Client: My target is an excisionase family DNA binding domain-containing protein from Corynebacterium: MATTVAPEIELTQKIQEQADHVVSSNRSVHDLTHGAIPHELANVIETVLRAAANGETITLSRLPEVLTTTEAARQLGISRPTLMRKIKKGEIDSFKVGTHTRIKAEAVFDYRRKRHTEAKKAFEEMRLLDDDIFD

My starting design is an 82-residue minibinder: MRIKLRHPNKNFLKMFSPEQLEVFNRNAKGETPHMEGDQIIYSTELENVKVVREYKGFVFIKFKGEKAVLPFDKDQVEVEFL

The two are predicted to dock like this:
Amino acid sequence: MATTVAPEIELTQKIQEQADHVVSSNRSVHDLTHGAIPHELANVIETVLRAAANGETITLSRLPEVLTTTEAARQLGISRPTLMRKIKKGEIDSFKVGTHTRIKAEAVFDYRRKRHTEAKKAFEEMRLLDDDIFD
Amino acid sequence: MRIKLRHPNKNFLKMFSPEQLEVFNRNAKGETPHMEGDQIIYSTELENVKVVREYKGFVFIKFKGEKAVLPFDKDQVEVEFL
């Protein structure tokens, strides 16, 4: 019955200029706050600042605790068939609600962190095997 | 060289550190939407790049003049060489 409407925030030219000034400082939000803001939240703030600096429209939304396969695939930036293959391989936890496959948002974030770690590990392994890469 | 990234959305950017994201944003400009079947796929062109290596499901790419090496997850982006 009652509908909750999220507040809208409009980026003025002044705010865009302020965001551009911060982004141009070459310091991450995590560093600017001396680590007081955890990396994942700091990255969200940084995304907002960069969008503001570019004059882009920003939309923030709450992610439901439980996602459909379509929503989970979108959040991971992969195709739904790719998501389904990863579920079959046990790489992403899922569960059933009736006949429908559902994924906890926690599982999506866990998988994203895993891939992030895997990228860093792959980079370091590559670096150790071939120093020529970094000239 | 020139490459084209095909991707369903911008969530591949979440792999990047703040430094890597800054490098990407300063060197890659604009997205071009395309209809593929009944879904929208985006194309982003990168110029003046070197593919450092494909390794363990990632493509590592470096822009000329930039120190940072950027990881692209092959599950998130399709890389097409131009």

Where do they meet?

Consultant: Mostly along a helical stretch of the target, where Ala119, Ala122, Phe123 and Met126 offer a nonpolar surface to the binder's strands, with Ile133 and Phe134 nearby. The target's Arg112, Arg115 and Glu125 add charge, and a second patch runs from its Arg74 to Lys86. All structures and outcomes here come from computational prediction, with nothing measured in a lab. Each variant is compared with the template, the best design so far.

Client: What does Q76Y do? The binder's loop residue Gln76 hydrogen bonds to the backbone of target Leu76 and rests against Gly77.

Consultant: It ranks far worse, and the binder can no longer be placed reliably. That leaves no new contacts to interpret, but a bulky ring probably cannot reproduce the slender amide's backbone bond.

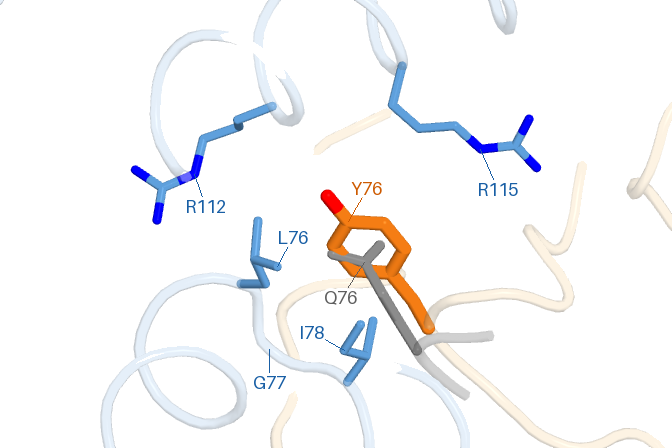
Q76Y beside target Leu76 and Gly77, with the old side chain gray, the new one orange and target residues blue. These views use one predicted model apiece and draw its polar contacts as dashes; the description keeps to bonds found in a majority of the models.

Client: And F60Y? Phe60, on the binder's fifth strand, lies against target Ala122, Phe123 and Met126.

Consultant: The modelled interface deteriorates. Tyrosine keeps those contacts and hydrogen bonds to the backbone of target Ala119, while binder Met15 loses its backbone bond to target His116. Burying a hydroxyl on this greasy surface may cost more than the new bond repays.

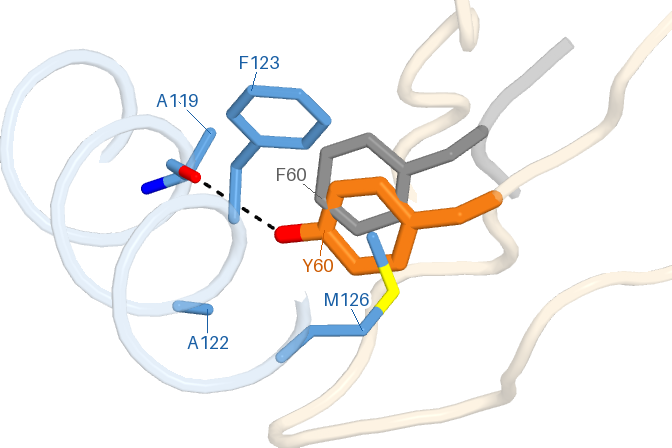
F60Y among target Ala119, Ala122, Phe123 and Met126.

Client: What about R53K/Y55G, on the fourth strand? Binder Arg53 touches target Met126, while Tyr55 covers target Ala122 and hydrogen bonds to Glu125.

Consultant: Predicted affinity falls. Lys53 still meets target Met126 and bonds to the backbone of Ala122, but Gly55 makes no lasting contact. Losing the ring and loosening the strand are plausible causes, though the two changes aren't separated.

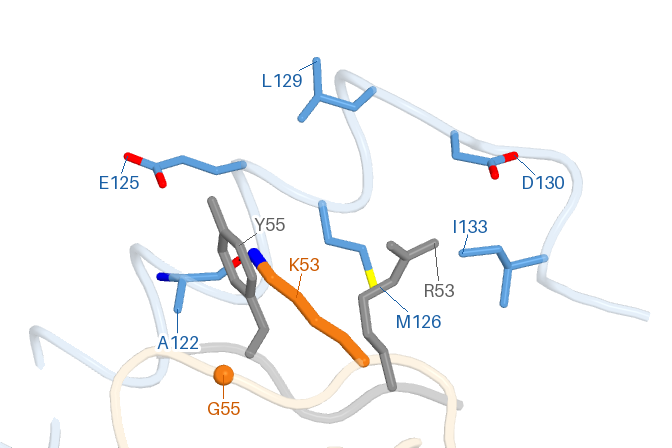
R53K/Y55G facing target Ala122, Glu125 and Met126.

Client: How does F60K fare, replacing the ring that sits on target Ala122, Phe123 and Met126?

Consultant: It brings a large predicted loss, with no dependable arrangement of the complex. Lysine's charged tip is probably hard to accommodate on that nonpolar patch, and its thin chain cannot cover what a ring does.

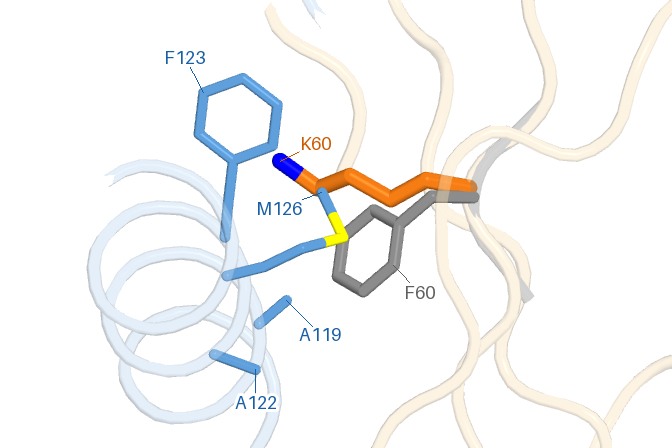
F60K laid onto the earlier design's pose, near target Ala122, Phe123 and Met126.

Client: Y55A/D75N changes the ring on target Ala122 and Glu125, plus the binder's loop residue Asp75, which touches target Thr82 and forms a salt bridge with Lys86. What happens?

Consultant: The variant ranks worse. Ala55 only grazes target Ala122, and Asn75 touches target Lys86 without the charge pairing. Either loss could matter, and binder Asn11 and Met15 also lose hydrogen bonds.

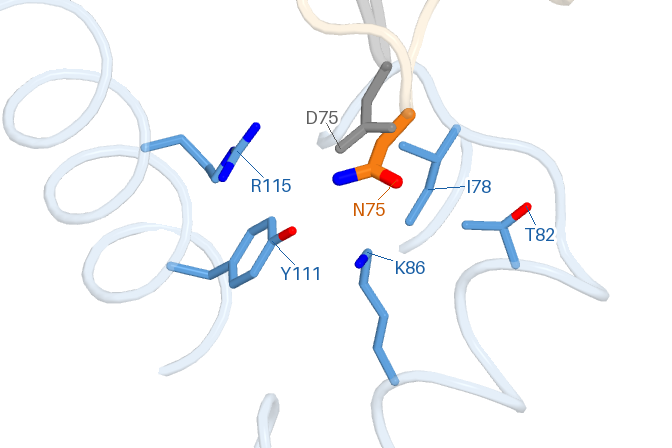
D75N near target Thr82 and Lys86.

Client: What of V51A? Val51, on the binder's fourth strand, has no consistent contact with the target.

Consultant: The modelled interface improves, and this becomes the template. Binder Ala51 and Arg53 now meet target Ile133, Tyr55 reaches target Met126, and Met15 reaches target Ala119, although binder Val52 and Asn11 give up some contact. The smaller side chain may let the strand settle more snugly.

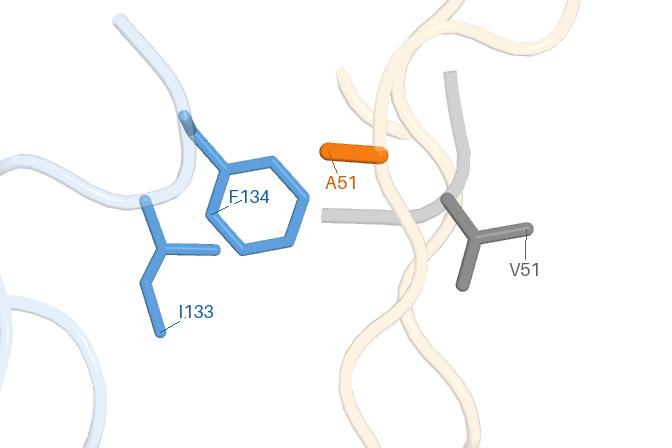
V51A beside target Ile133 and Phe134.

Client: And P8L/N11E? The binder's loop residue Pro8 brushes target Gly77 and Ile78. Asn11, in its first helix, bonds to the backbone of target Arg74 and touches Gln75.

Consultant: That is a predicted gain, so both changes join V51A in the template. Leu8 lies against target Ile78 and Ser79. Glu11 spans target Gln75, Leu76 and Gly77 and forms a salt bridge with Arg112. Added nonpolar contact and charge pairing could each help, so neither gets sole credit.

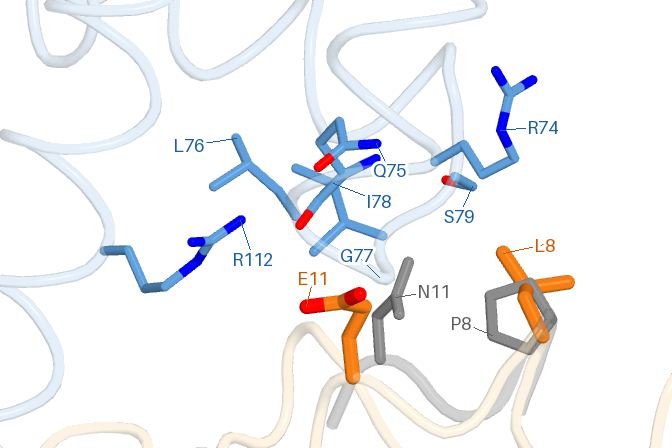
P8L/N11E along target Arg74 to Ser79, with Arg112.

Client: E11Q/T44S takes the charge off that glutamate, the partner of target Arg112, and alters binder Thr44, a third-strand residue with no regular target contact. The result?

Consultant: Predicted affinity is essentially unchanged, so the template stays. Gln11 keeps the contacts with target Gln75 through Gly77 without the salt bridge, and Ser44 remains uninvolved. The bridge therefore seems dispensable.

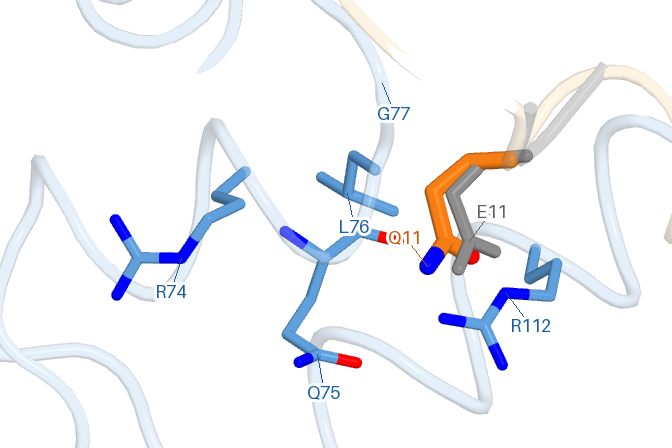
E11Q near target Gln75, Leu76, Gly77 and Arg112.

Client: What about E11I/M15D? Besides Glu11 and its bridge, it replaces Met15, which leans from the same binder helix onto target His116 and Ala119.

Consultant: It ranks about level. Ile11 only skims target Gln75 through Gly77, while Asp15 takes over the pairing with target Arg112. That may offset the lost packing, or both positions may simply be tolerant.

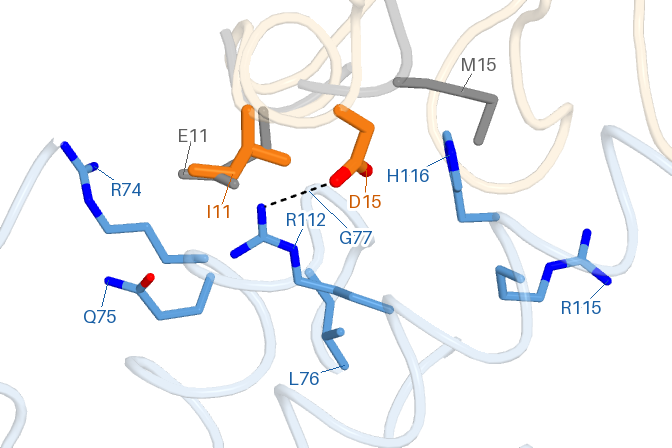
E11I/M15D near target Gln75, Arg112 and His116.

Client: And M15L/F60W, with Met15 on target His116 and Ala119, and Phe60 on target Ala122, Phe123 and Met126?

Consultant: The modelled interface holds steady. Leu15 retains only target His116. Trp60 keeps the old ring's partners and adds target Ala119, while binder Arg53 trades target Met126 for salt bridges with Asp131 and Asp132. A larger, mostly nonpolar aromatic appears to fit, at least in this pairing.

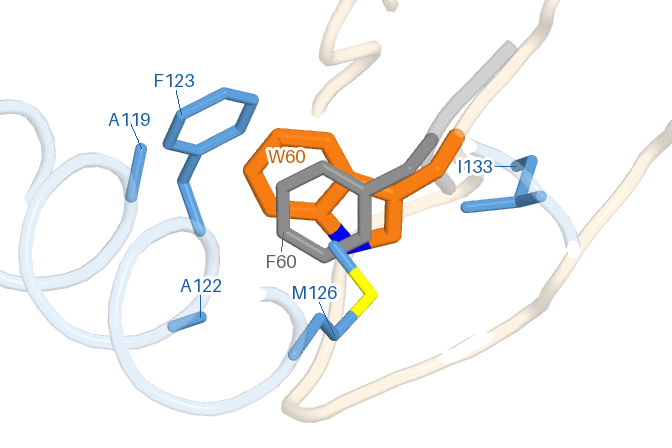
F60W among target Ala119, Ala122, Phe123 and Met126.

Client: How about K14T/R53Y? Lys14, in the binder's first helix, sits near the similarly charged target Arg112, and Arg53 rests on target Met126 and Ile133.

Consultant: There is no clear predicted gain or loss. Thr14 removes the like-charge pairing and hydrogen bonds to target His116, while Tyr53 keeps arginine's partners. Perhaps the repulsion is mild, and position 53 mainly supplies packing surface.

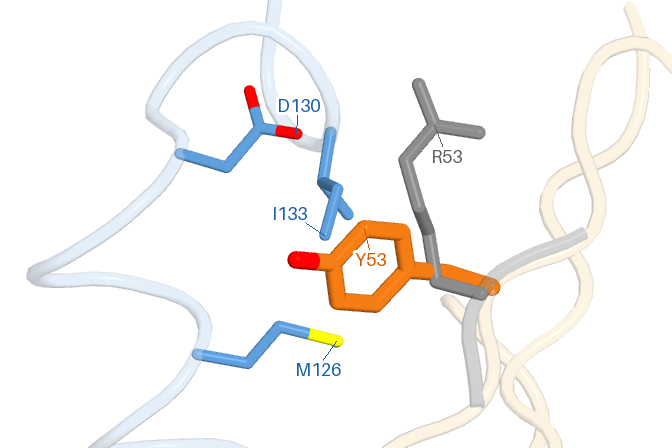
R53Y beside target Met126 and Ile133.

Client: F58L/F60I replaces two rings on the binder's fifth strand. Phe58 touches target Arg115, Glu118, Ala119 and Ala122, next to Phe60 on target Ala122, Phe123 and Met126. What follows?

Consultant: Predicted affinity falls. Leu58 contacts target Ala119, Ala122 and Phe123 but leaves Arg115 and Glu118, and Ile60 leaves target Ala122. Branched side chains probably cover this helix face less well than flat rings, though the pair cannot apportion the loss.

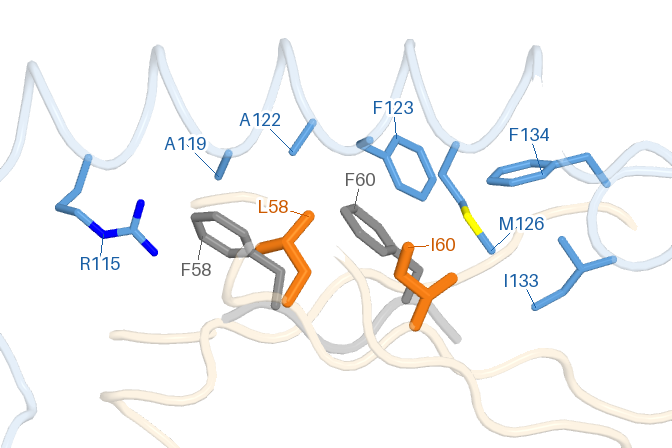
F58L/F60I facing target Arg115, Ala119, Ala122, Phe123 and Met126.

Client: Then what does F60I do alone, on that same patch of target Ala122, Phe123 and Met126?

Consultant: It also ranks worse. Ile60 holds target Phe123 and Met126 and picks up Phe134, but again misses Ala122. Being hydrophobic seems insufficient without the ring's shape. Since this change causes a predicted loss unaided, the cost of F58L remains uncertain.

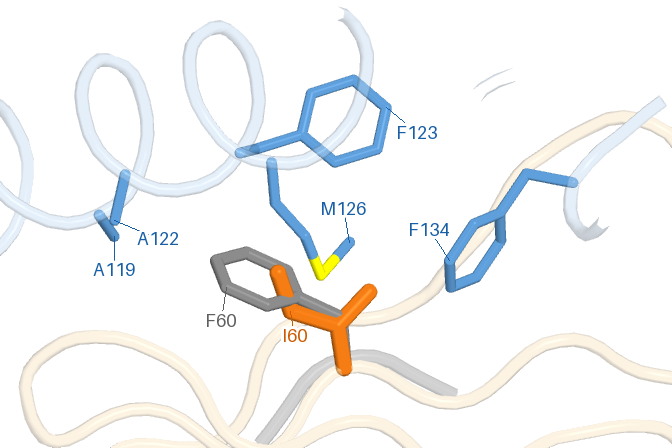
F60I near target Ala122, Phe123, Met126 and Phe134.

Client: And K62A/D73E? Binder Lys62, on the fifth strand, just reaches target Phe134, and Asp73, on the sixth, forms a salt bridge with target Arg115.

Consultant: The modelled interface deteriorates. Ala62 settles against target Phe134 and Glu73 keeps the bridge, but binder Asp75 loses the bridge it also makes to target Arg115 in the template. The longer acid may disturb that shared arrangement, though K62A could contribute.

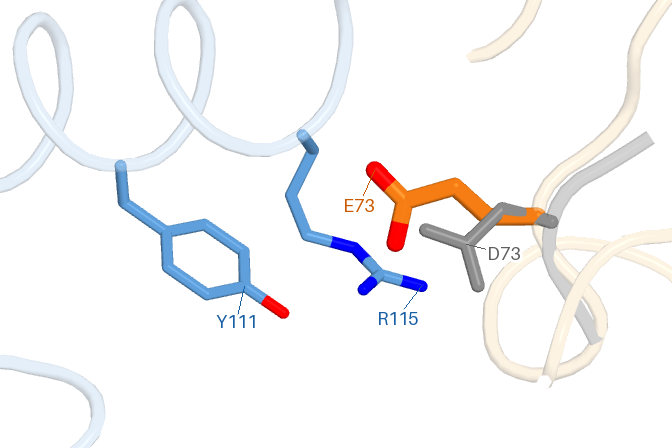
D73E beside target Tyr111 and Arg115.

Client: What about K14E/F60E, changing the lysine near target Arg112 and the ring on target Ala122, Phe123 and Met126?

Consultant: It gives a predicted loss. Glu14 merely brushes target His116. Glu60 touches target Phe123 and Met126 and pairs with Arg127, but lets go of Ala122. A salt bridge probably cannot replace aromatic coverage here, although the glutamates are only seen together.

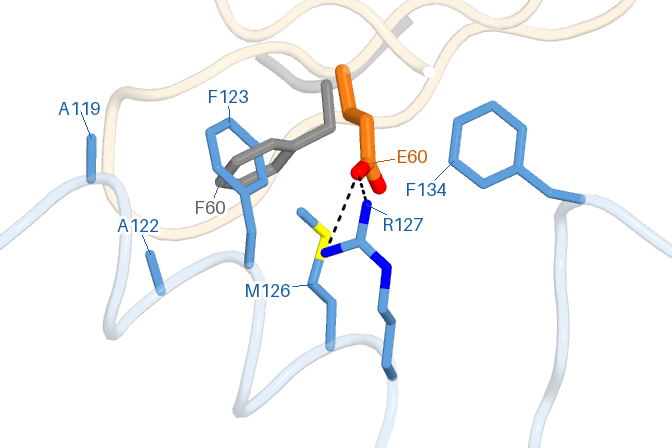
F60E near target Phe123, Met126 and Arg127.

Client: What does E11D/K56H do? Binder Glu11 runs along target Gln75 through Gly77 and pairs with Arg112, while the binder's loop residue Lys56 forms a salt bridge with target Glu125.

Consultant: It ranks much like the template. The shorter Asp11 keeps the bridge to target Arg112 but otherwise rests only on Leu76. His56 lightly brushes target Ala122 and Glu125 without a bridge, which suggests that the lysine's charge pairing is not essential.

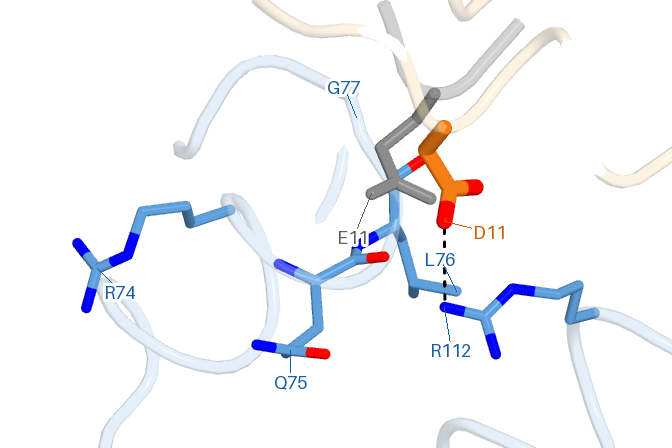
E11D near target Leu76 and Arg112.

Client: How does E11I/F60R fare? Glu11 lies along target Gln75 through Gly77 and pairs with Arg112, and Phe60 covers its usual nonpolar patch.

Consultant: Predicted affinity falls sharply. Ile11 touches only target Gly77, and Arg60 meets target Phe123 and Met126 without Ala122. Because E11I is tolerated alongside M15D, the likelier cause is a positive charge replacing the ring, as in F60K.

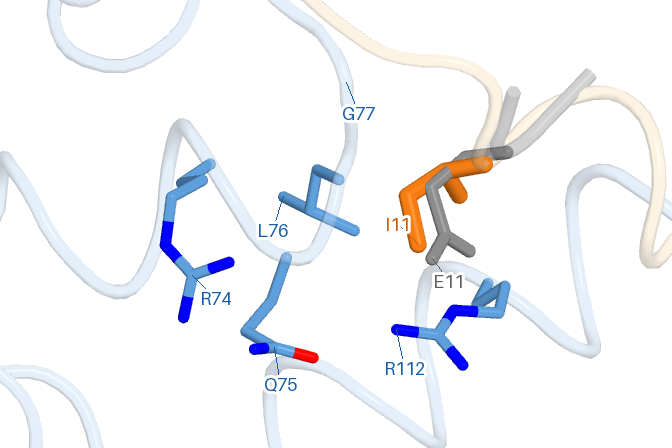
E11I near target Gln75, Leu76, Gly77 and Arg112.

Client: And E11S, putting a small polar side chain where glutamate meets target Gln75 through Gly77 and Arg112?

Consultant: Predicted affinity stays about the same. Ser11 hydrogen bonds to the backbone of target Arg74 and Gln75, much as the original asparagine does, while binder Lys14 and Met15 gain contact with target Arg112 and Arg115, respectively. Such tolerance hints that Leu8 supplies much of the predicted gain from P8L/N11E, though no variant isolates P8L.

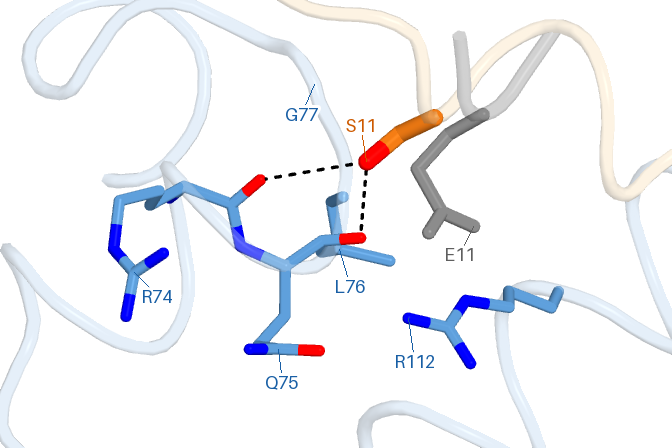
E11S beside target Arg74, Gln75 and Arg112.

Client: Which design is best overall?

Consultant: The template carrying P8L/N11E/V51A, which ranks far better than the starting design and has a confidently predicted interface. Its sequence is: MRIKLRHLNKEFLKMFSPEQLEVFNRNAKGETPHMEGDQIIYSTELENVKAVREYKGFVFIKFKGEKAVLPFDKDQVEVEFL

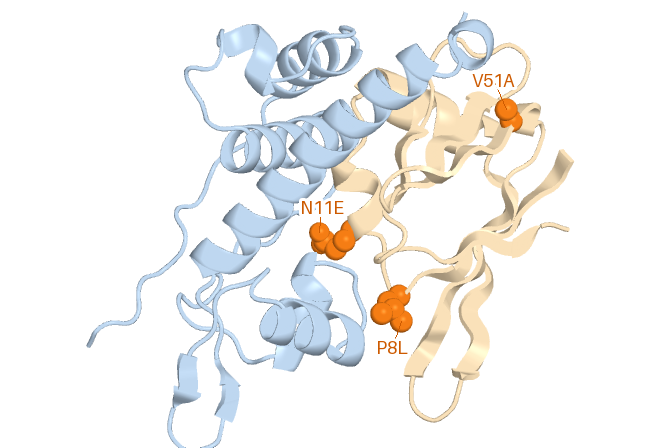
The whole final complex, with the target pale blue, the binder pale orange and the side chains changed by P8L/N11E/V51A as orange spheres.

Client: So what does this target want from a binder?

Consultant: The predictions favor a row of aromatic rings, binder Tyr55, Phe58 and Phe60, across the target helix bearing Ala119, Ala122, Phe123 and Met126. The evidence is clearest at position 60, which suits phenylalanine, or tryptophan alongside M15L. Tyrosine, isoleucine and charged residues are best avoided there, and the variants with lysine or arginine show large predicted losses. Support for the rings at 55 and 58 is less certain, since they are only replaced together with other residues.

Around that core, the predictions favor keeping binder Gln76 for its bond to the backbone of target Leu76, and avoiding a bulky ring there. Paired changes also point to keeping the short acids, binder Asp73 and Asp75, against target Arg115 and Lys86. A small alanine is favored at binder position 51, near target Ile133, and probably a nonpolar leucine at position 8, against target Ile78. Binder positions 11, 14, 15, 53 and 56 appear more forgiving, and an added salt bridge or hydrogen bond does not by itself promise a predicted gain.